The starting design is a 63-residue helical minibinder that rests its first and third helices against a HicB family antitoxin, part of a type II toxin-antitoxin system from Bacteroidota.

Target sequence: MRKLRAIISKGPEDYGAWIEKFPGVYGAGETVAEAKKNLKEGLKLYVKHNEVPDWLKNKEYVVIYKYDSQSFLNYFKGIFTNAALERLSGINQRQINHYATGRKKPRPEQLKKLEIGIHKLAGELLAVEL

Starting binder: MKIKRSQRQYSKLMKAALSDNPKAKKEAAEILREAYKYRRGDLPKHLAERIKRLLEMLEKEEQ

Here is the predicted structure of the unmutated complex.
């Protein structure tokens, strides 16, 4: 299945969203959720008004989201507390808060710790039955 | 005092430029052309690139 890589980034007043290597579509919003919604609507309009490959028309793809740290932490704060993120990543809660506010920018290895932690949790969750 | 549009305002204009409404499409396209031609330095790079590509696509349709 084809992958569309969407970038989510915090701007000065809002969040922006776009798709790598797919010009002409852009979403923005006051929240990450709004930016993602507007990106999907923009893509829908683009497909409606242009000749596109069948896989795009038929939605035969998955969207992979690449967040900057601030966008990731703010989008998921309704799910993860800073304490939960520390438990998952080994990154101190105070540092996580600095990343969420934009006061500090994490180095690549800190981003990797976050990613590994959430991917490990996702694997464990898939093994859950209720 | 410059007129400065947020990313949200440009997101709306880009969607309008793709709409079925000819008047809204034309008005949005004119605003986007002006912003790219005269104020592209005020735009985030990724937004400016998307505006440019959208405008190129719209010009192709007019031919």
């Amino acid at each position: 299945m084809r992958k569309l890589r969407a970038i989510i980034s915090k701007g000065p007043e809002d969040y922006g969203a776009w798709i790598e290597k797919f010009p002409g579509v852009y979403g923005a919003g006051e929240t990450v959720a709004e930016a993602k919604k507007n990106l999907k609507e923009g893509l829908k309009l683009y497909v409606k008004h242009n000749e596109v490959p069948d896989w795009l028309k038929n939605k035969e793809y998955v969207v992979i989201y690449k967040y900057d740290s601030q966008s990731f932490l703010n989008y998921f704060k309704g799910i993860f507390t800073n304490a939960a993120l520390e438990r998952l990543s080994g990154i101190n809660q105070r540092q996580i808060n600095h990343y969420a506010t934009g006061r500090k920018k994490p180095r690549p290895e800190q981003l990797k710790k976050l990613e590994i932690g959430i991917h490990k949790l996702a694997g464990e969750l898939l093994a859950v039955e209720l | 005092m410059k007129i400065k549009r947020s990313q949200r305002q440009y997101s709306k204009l880009m969607k309008a430029a793709l709409s079925d409404n000819p008047k809204a499409k034309k008005e949005a396209a004119e605003i986007l052309r002006e912003a790219y031609k005269y104020r592209r330095g005020d735009l985030p790079k990724h937004l400016a690139e998307r505006i440019k590509r959208l405008l190129e696509m719209l010009e192709k349709e007019e031919q």

Helix 1 runs from the target's loop residue Asp14, across the strand at Tyr26 to Gly29, to the helix bearing Asn38 and His49. Helix 3 covers the target's Trp18 and Pro23 and also meets Tyr26. All structures and binding effects here are computed predictions and may be mistaken. Each step makes one swap in the reference, the best binder so far.

## Step 1: Met14

Swapping methionine 14 to arginine in helix 1 is expected to hurt badly. The methionine lies against the target's Tyr26, whereas the arginine version cannot be placed reliably on the target. A long, charged side chain probably fits poorly in this nonpolar contact, and Met14 stays.

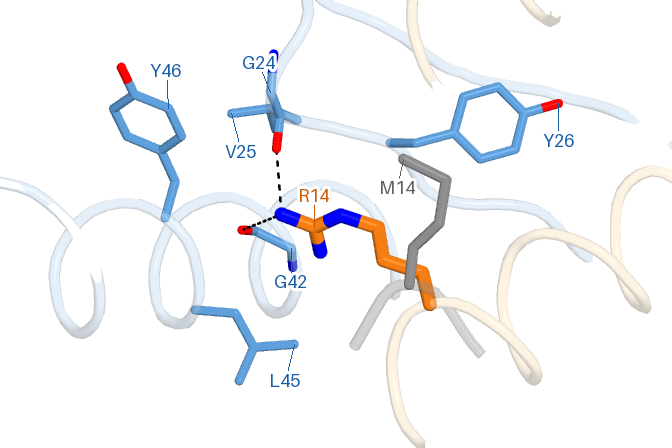
Methionine 14 (gray) to arginine (orange), with target residues in blue, including Gly24, Tyr26 and Leu45. In every panel, a dashed line is a polar contact in that particular model; only those that persist from model to model count as bonds in the text.

## Step 2: Ser11

Changing serine 11 to alanine makes little predicted difference. This helix 1 serine hydrogen-bonds to the backbone of the target's Tyr26 and Ala28, while alanine simply rests against Tyr26. Contacts shift elsewhere, with binder Leu18 reaching target Gly24 and binder Leu54 reaching target Pro23, which may offset the missing hydroxyl. The reference keeps serine.

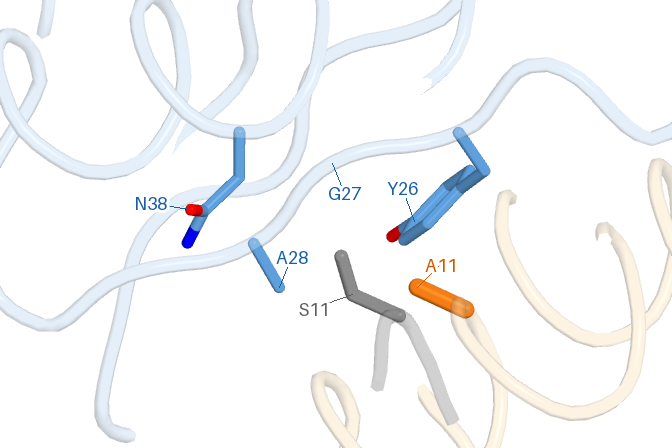
Serine 11 to alanine, beside target Tyr26, Gly27, Ala28 and Asn38.

## Step 3: Glu61

The swap of glutamate 61 to alanine is neutral in silico and is not kept. Near the end of helix 3, the glutamate only grazes the target's His49 and Asn50, and alanine makes no lasting contact. There seems to be little to lose.

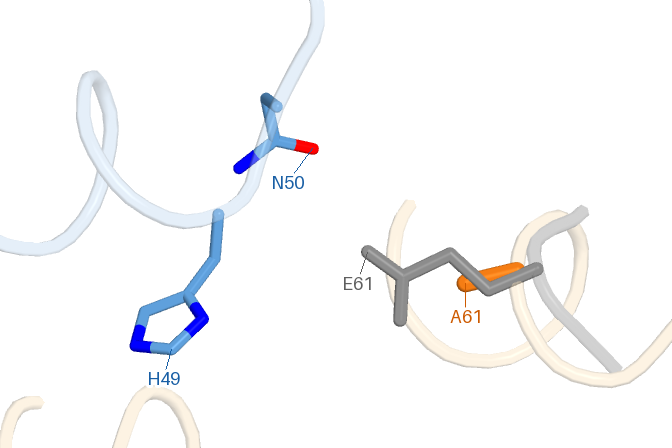
Glutamate 61 to alanine, near target His49 and Asn50.

## Step 4: Met14

With methionine 14 changed to leucine, the binder underperforms in silico. Leucine still sits against the target's Tyr26, and binder Ser11 now does too, so the contacts do not explain the decline. Perhaps the flexible, unbranched methionine follows this surface better than a branched side chain can. Methionine is retained.

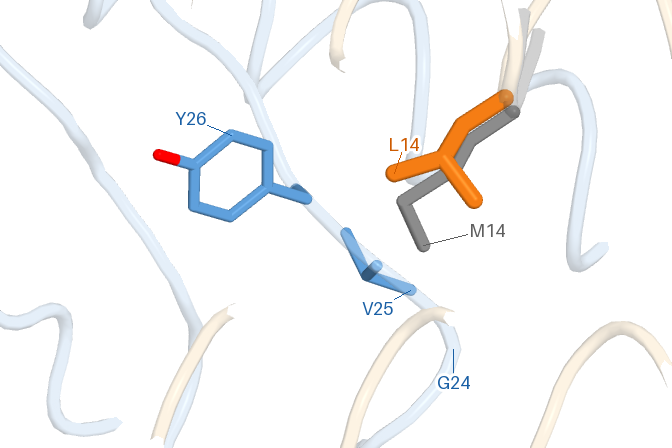
Methionine 14 to leucine, with target Gly24, Val25 and Tyr26.

## Step 5: Leu54

For leucine 54 to tyrosine, in helix 3, the predicted effect is negative. Either residue only brushes the target's Gly24, but salt bridges disappear elsewhere, from binder Lys15 to target Glu41 and from binder Asp20 to target Lys48. The larger ring may nudge the binder out of position. The swap is dropped.

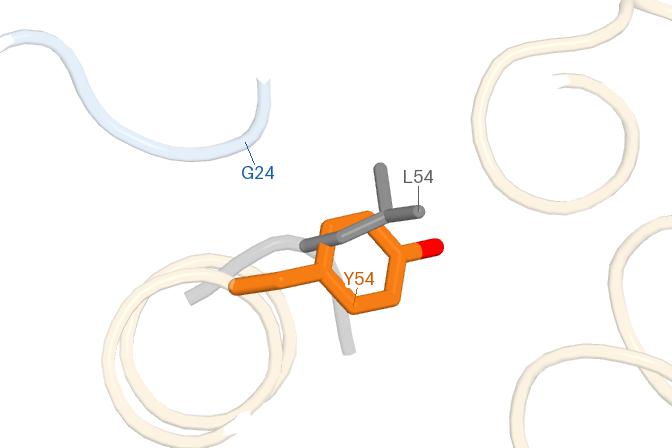
Leucine 54 to tyrosine, next to target Gly24.

## Step 6: Ser11

Taking serine 11 to arginine has a strongly negative predicted effect. Serine lies close against the target's strand at Gly27 and Ala28, and with arginine no dependable bound arrangement emerges. Since alanine is tolerated, the likely problem is the added bulk or charge, more than the loss of the hydroxyl. Ser11 remains.

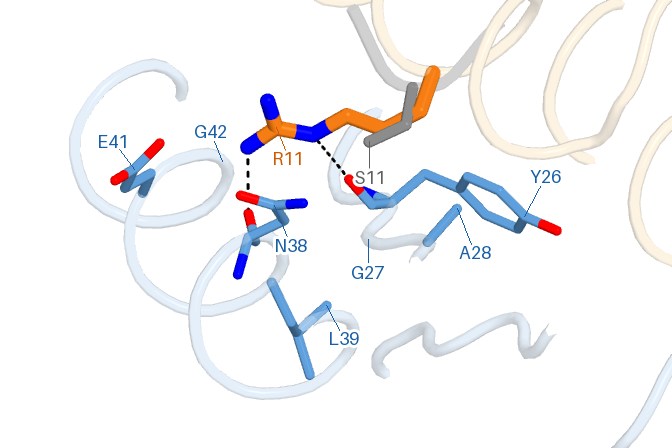
Serine 11 to arginine, among target residues including Tyr26, Gly27, Ala28 and Asn38.

## Step 7: Arg50

Swapping arginine 50 to glutamate leaves the prediction about level. From helix 3, arginine leans on the target's Trp18 and Pro23 and hydrogen-bonds to the backbone of Ile19. Glutamate lies against Trp18 and Tyr26 without that bond. Among other shifts, binder Arg8 gains a salt bridge to target Glu34, so gains and losses may cancel. The reference is unchanged.

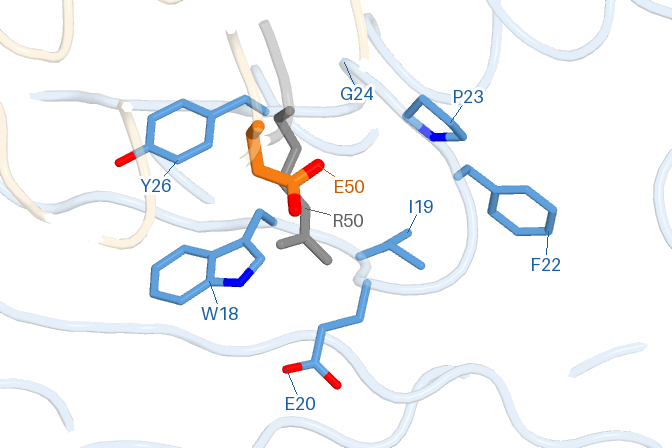
Arginine 50 to glutamate, with target residues including Trp18, Ile19, Pro23 and Tyr26.

## Step 8: Arg50

Changing arginine 50 to glutamine is expected to help. Glutamine sits against the target's Trp18 and Tyr26, keeps the hydrogen bond to the Ile19 backbone and adds one to the Gly24 backbone. Nearby, binder Arg53 now bonds to the backbone of target Glu20.

Glutamate has nearly the same shape and meets the same rings, but it cannot donate a hydrogen bond. The gain therefore plausibly comes from combining that fit with an amide able to engage the loop's backbone. Gln50 enters the reference.

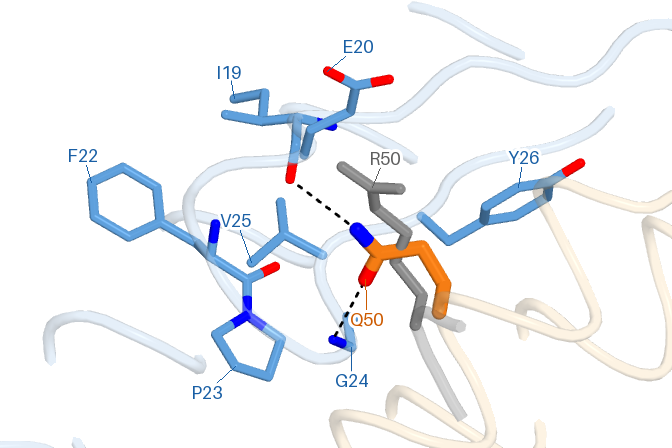
Arginine 50 to glutamine, with target residues including Ile19, Gly24 and Tyr26.

## Step 9: Glu61

With glutamate 61 swapped to glutamine, the binder outperforms the reference in silico. A glancing contact with the target's Asn50 becomes a hydrogen bond. Amides can both donate and accept, which may let glutamine secure the end of helix 3 where glutamate and alanine do not. Gln61 is carried forward with Gln50.

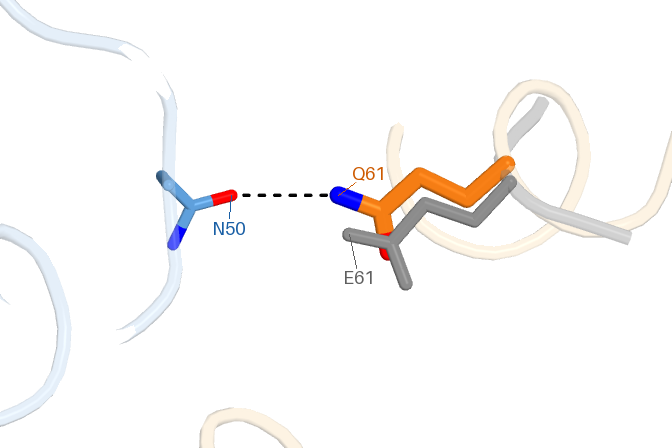
Glutamate 61 to glutamine, beside target Asn50.

## Step 10: Gln7

Glutamine 7 to isoleucine, in helix 1, is expected neither to help nor to hurt. Hydrogen bonds to the target's Asp14 and Tyr26 give way to simple packing against Asp14 and Ala28, and binder Arg8 loses its backbone bond to Asp14. Nonpolar contact may compensate for the polar network. Gln7 stays.

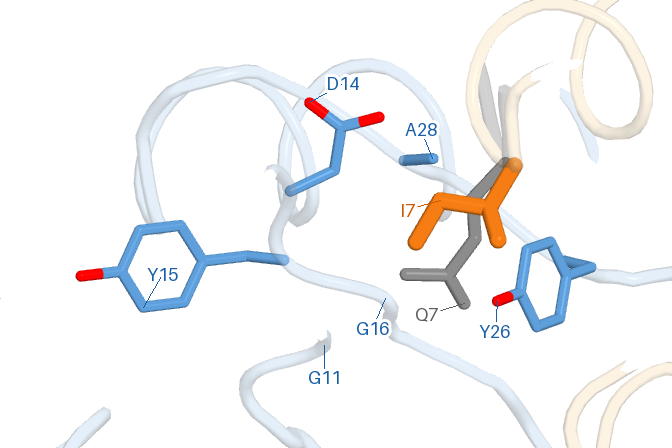
Glutamine 7 to isoleucine, with target residues including Asp14, Tyr26 and Ala28.

## Step 11: Lys15

The predicted effect of lysine 15 to arginine is positive. Both side chains reach from helix 1 to lie along the target's helix at Asn38, Glu41, Gly42 and Leu45. Arginine actually gives up lysine's hydrogen bond to Asn38 and salt bridge to Glu41, so the contacts do not account for the gain. Its broad, flat guanidinium group might cover this surface better. Arg15 joins the reference.

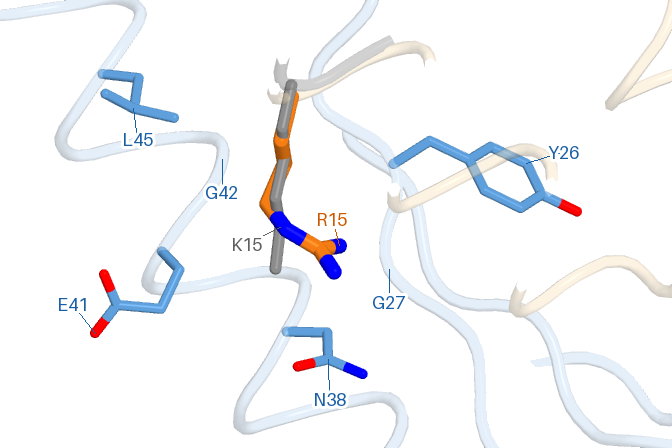
Lysine 15 to arginine, with target residues including Asn38, Glu41, Gly42 and Leu45.

## Step 12: Arg39

Swapping arginine 39 to histidine has no clear effect in silico. The position lies in helix 2, where neither residue holds a contact with the target, which probably explains the indifference. The reference keeps arginine.

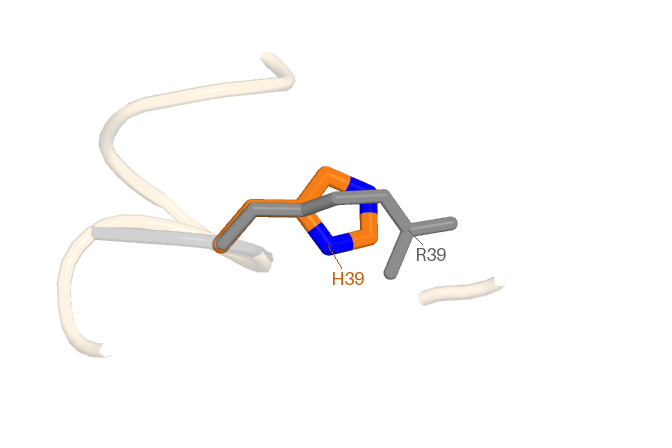
Arginine 39 to histidine, with no target residue close enough to draw.

## Step 13: Glu49

After a swap of glutamate 49 to asparagine, the binder performs much like the reference in silico. Although next to Gln50 in helix 3, neither side chain engages the target. Consecutive helical residues point about 100 degrees apart, so neighbours can have very different roles. Glu49 is retained.

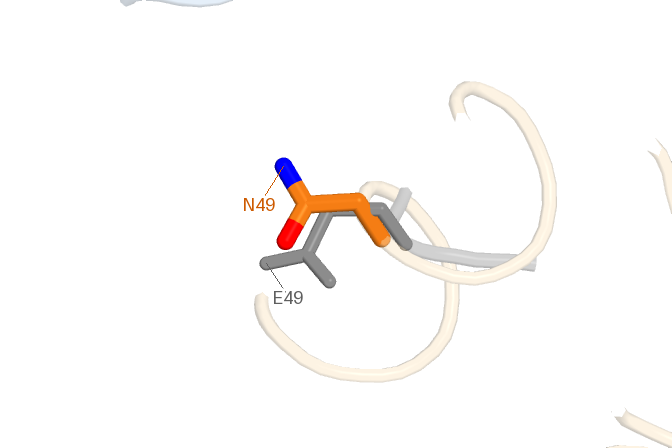
Glutamate 49 to asparagine, with no target residue in drawing range.

## Step 14: Glu59

For glutamate 59 to serine, the predicted effect is negligible. This helix 3 position makes no persistent target contact before or after, so its length and charge appear to matter little to the interface. The swap is set aside.

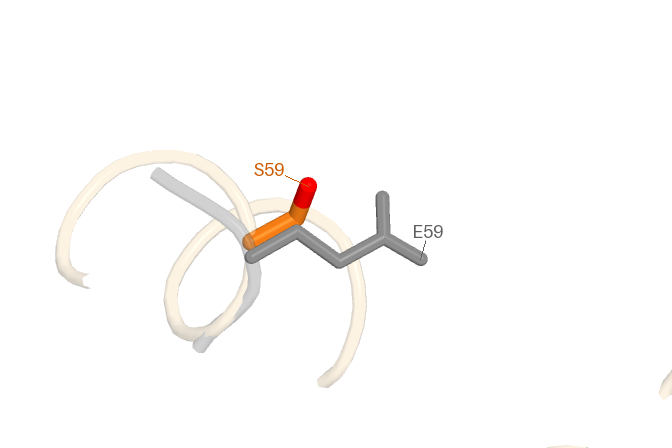
Glutamate 59 to serine, with no target residue near enough to show.

## Step 15: Arg8

Changing arginine 8 to alanine leaves predicted binding about the same. In helix 1, arginine forms salt bridges with the target's Glu30 and Glu34 and lies along Ala28 to Glu30. Alanine keeps only the Ala28 contact and the bond from its own backbone to target Asp14. Salt bridges exposed to water often contribute little, which may be the case here. Arg8 stays.

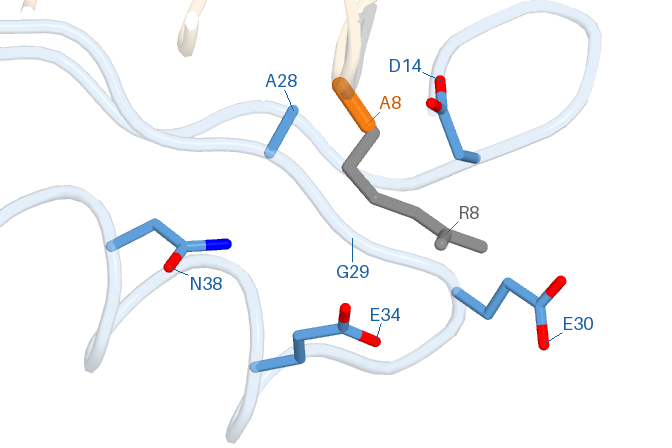
Arginine 8 to alanine, with target residues including Asp14, Ala28, Glu30 and Glu34.

## Step 16: Arg8

Arginine 8 to histidine comes out roughly even in silico and is not adopted. Histidine loses the salt bridges but hydrogen-bonds to the backbone of the target's Ala28. Arginine, alanine and histidine all touch Ala28 and bond through their backbone to target Asp14, suggesting that the far end of this side chain is dispensable.

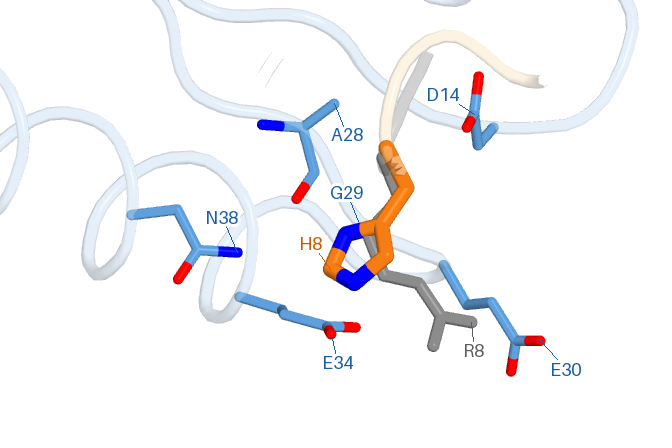
Arginine 8 to histidine, with target residues including Asp14, Ala28 and Glu30.

## Step 17: Leu47

Swapping leucine 47 to tryptophan makes the binder underperform by a wide margin in silico. Like leucine, tryptophan reaches from helix 3 to the target's Tyr26, and it even adds a hydrogen bond there. Some contacts appear elsewhere too, but binder Gln50 loses its hold on target Ile19 and Tyr26, and binder Met57 leaves target Pro23. The bulky indole probably disturbs how helix 3 sits. Leu47 remains.

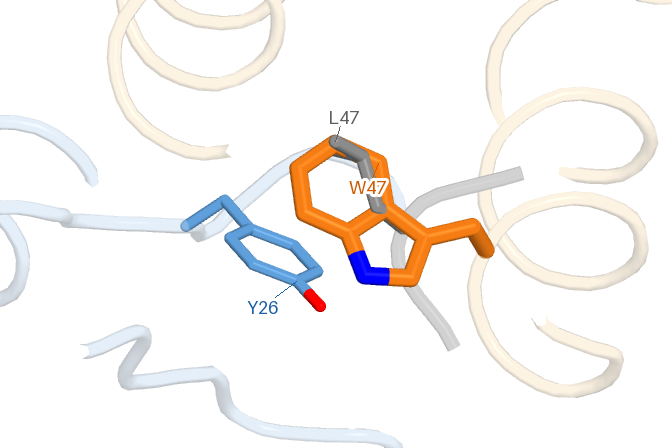
Leucine 47 to tryptophan, beside target Tyr26.

## Step 18: Arg53

Arginine 53 to lysine is expected to make no appreciable difference. Either helix 3 residue bonds to the backbone of the target's Glu20 and rests on Pro23, so these long, positive side chains seem interchangeable. Binder Gln50 also gains a bond to that Glu20 backbone, without evident benefit. The reference keeps arginine.

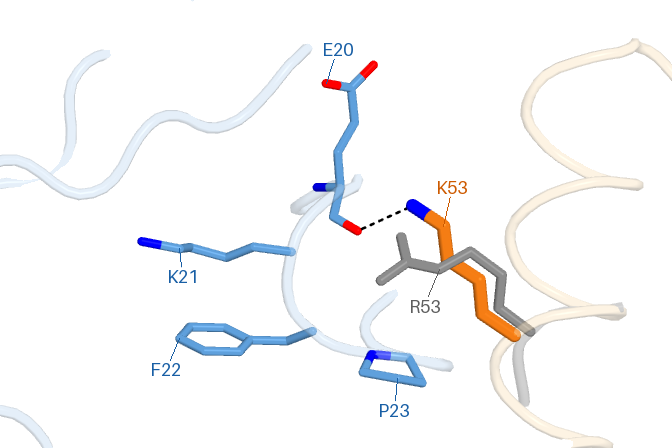
Arginine 53 to lysine, with target Glu20, Lys21, Phe22 and Pro23.

## The resulting design

The best design carries arginine 50 to glutamine, glutamate 61 to glutamine and lysine 15 to arginine. It far outperforms the starting binder in silico, and its interface is predicted with confidence.

Final binder: MKIKRSQRQYSKLMRAALSDNPKAKKEAAEILREAYKYRRGDLPKHLAEQIKRLLEMLEKQEQ

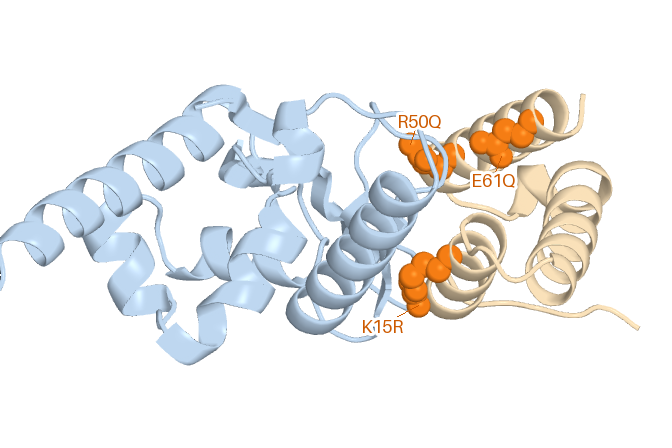
The whole final complex, with the target pale blue, the binder pale orange and the changed side chains Arg15, Gln50 and Gln61 as orange spheres.

## What the predictions favor

The predictions favor a binder that surrounds the target's Tyr26 with closely fitting side chains. In helix 1, that means a small residue at 11, serine or alanine, and methionine at 14. In helix 3, it means leucine at 47 and glutamine at 50, whose amide reaches the backbone of target Ile19 and Gly24. Farther out, arginine is preferred to lysine at 15, along the target's helix, and glutamine is preferred at 61, opposite target Asn50. Binder Leu18, Asp20, His46 and Met57 also sit in the interface, but their alternatives are untested.

Other binder positions allow more freedom. Position 53 accepts arginine or lysine, positions 7 and 8 can give up their polar side-chain contacts, and the swaps at 39, 49 and 59, off the interface, change little. The predictions weigh most heavily against arginine at 11 or 14 and tryptophan at 47, and also against leucine at 14 and tyrosine at 54. The likely lesson is to avoid extra bulk against the target's Gly24 to Ala28 stretch, even when it offers a new hydrogen bond.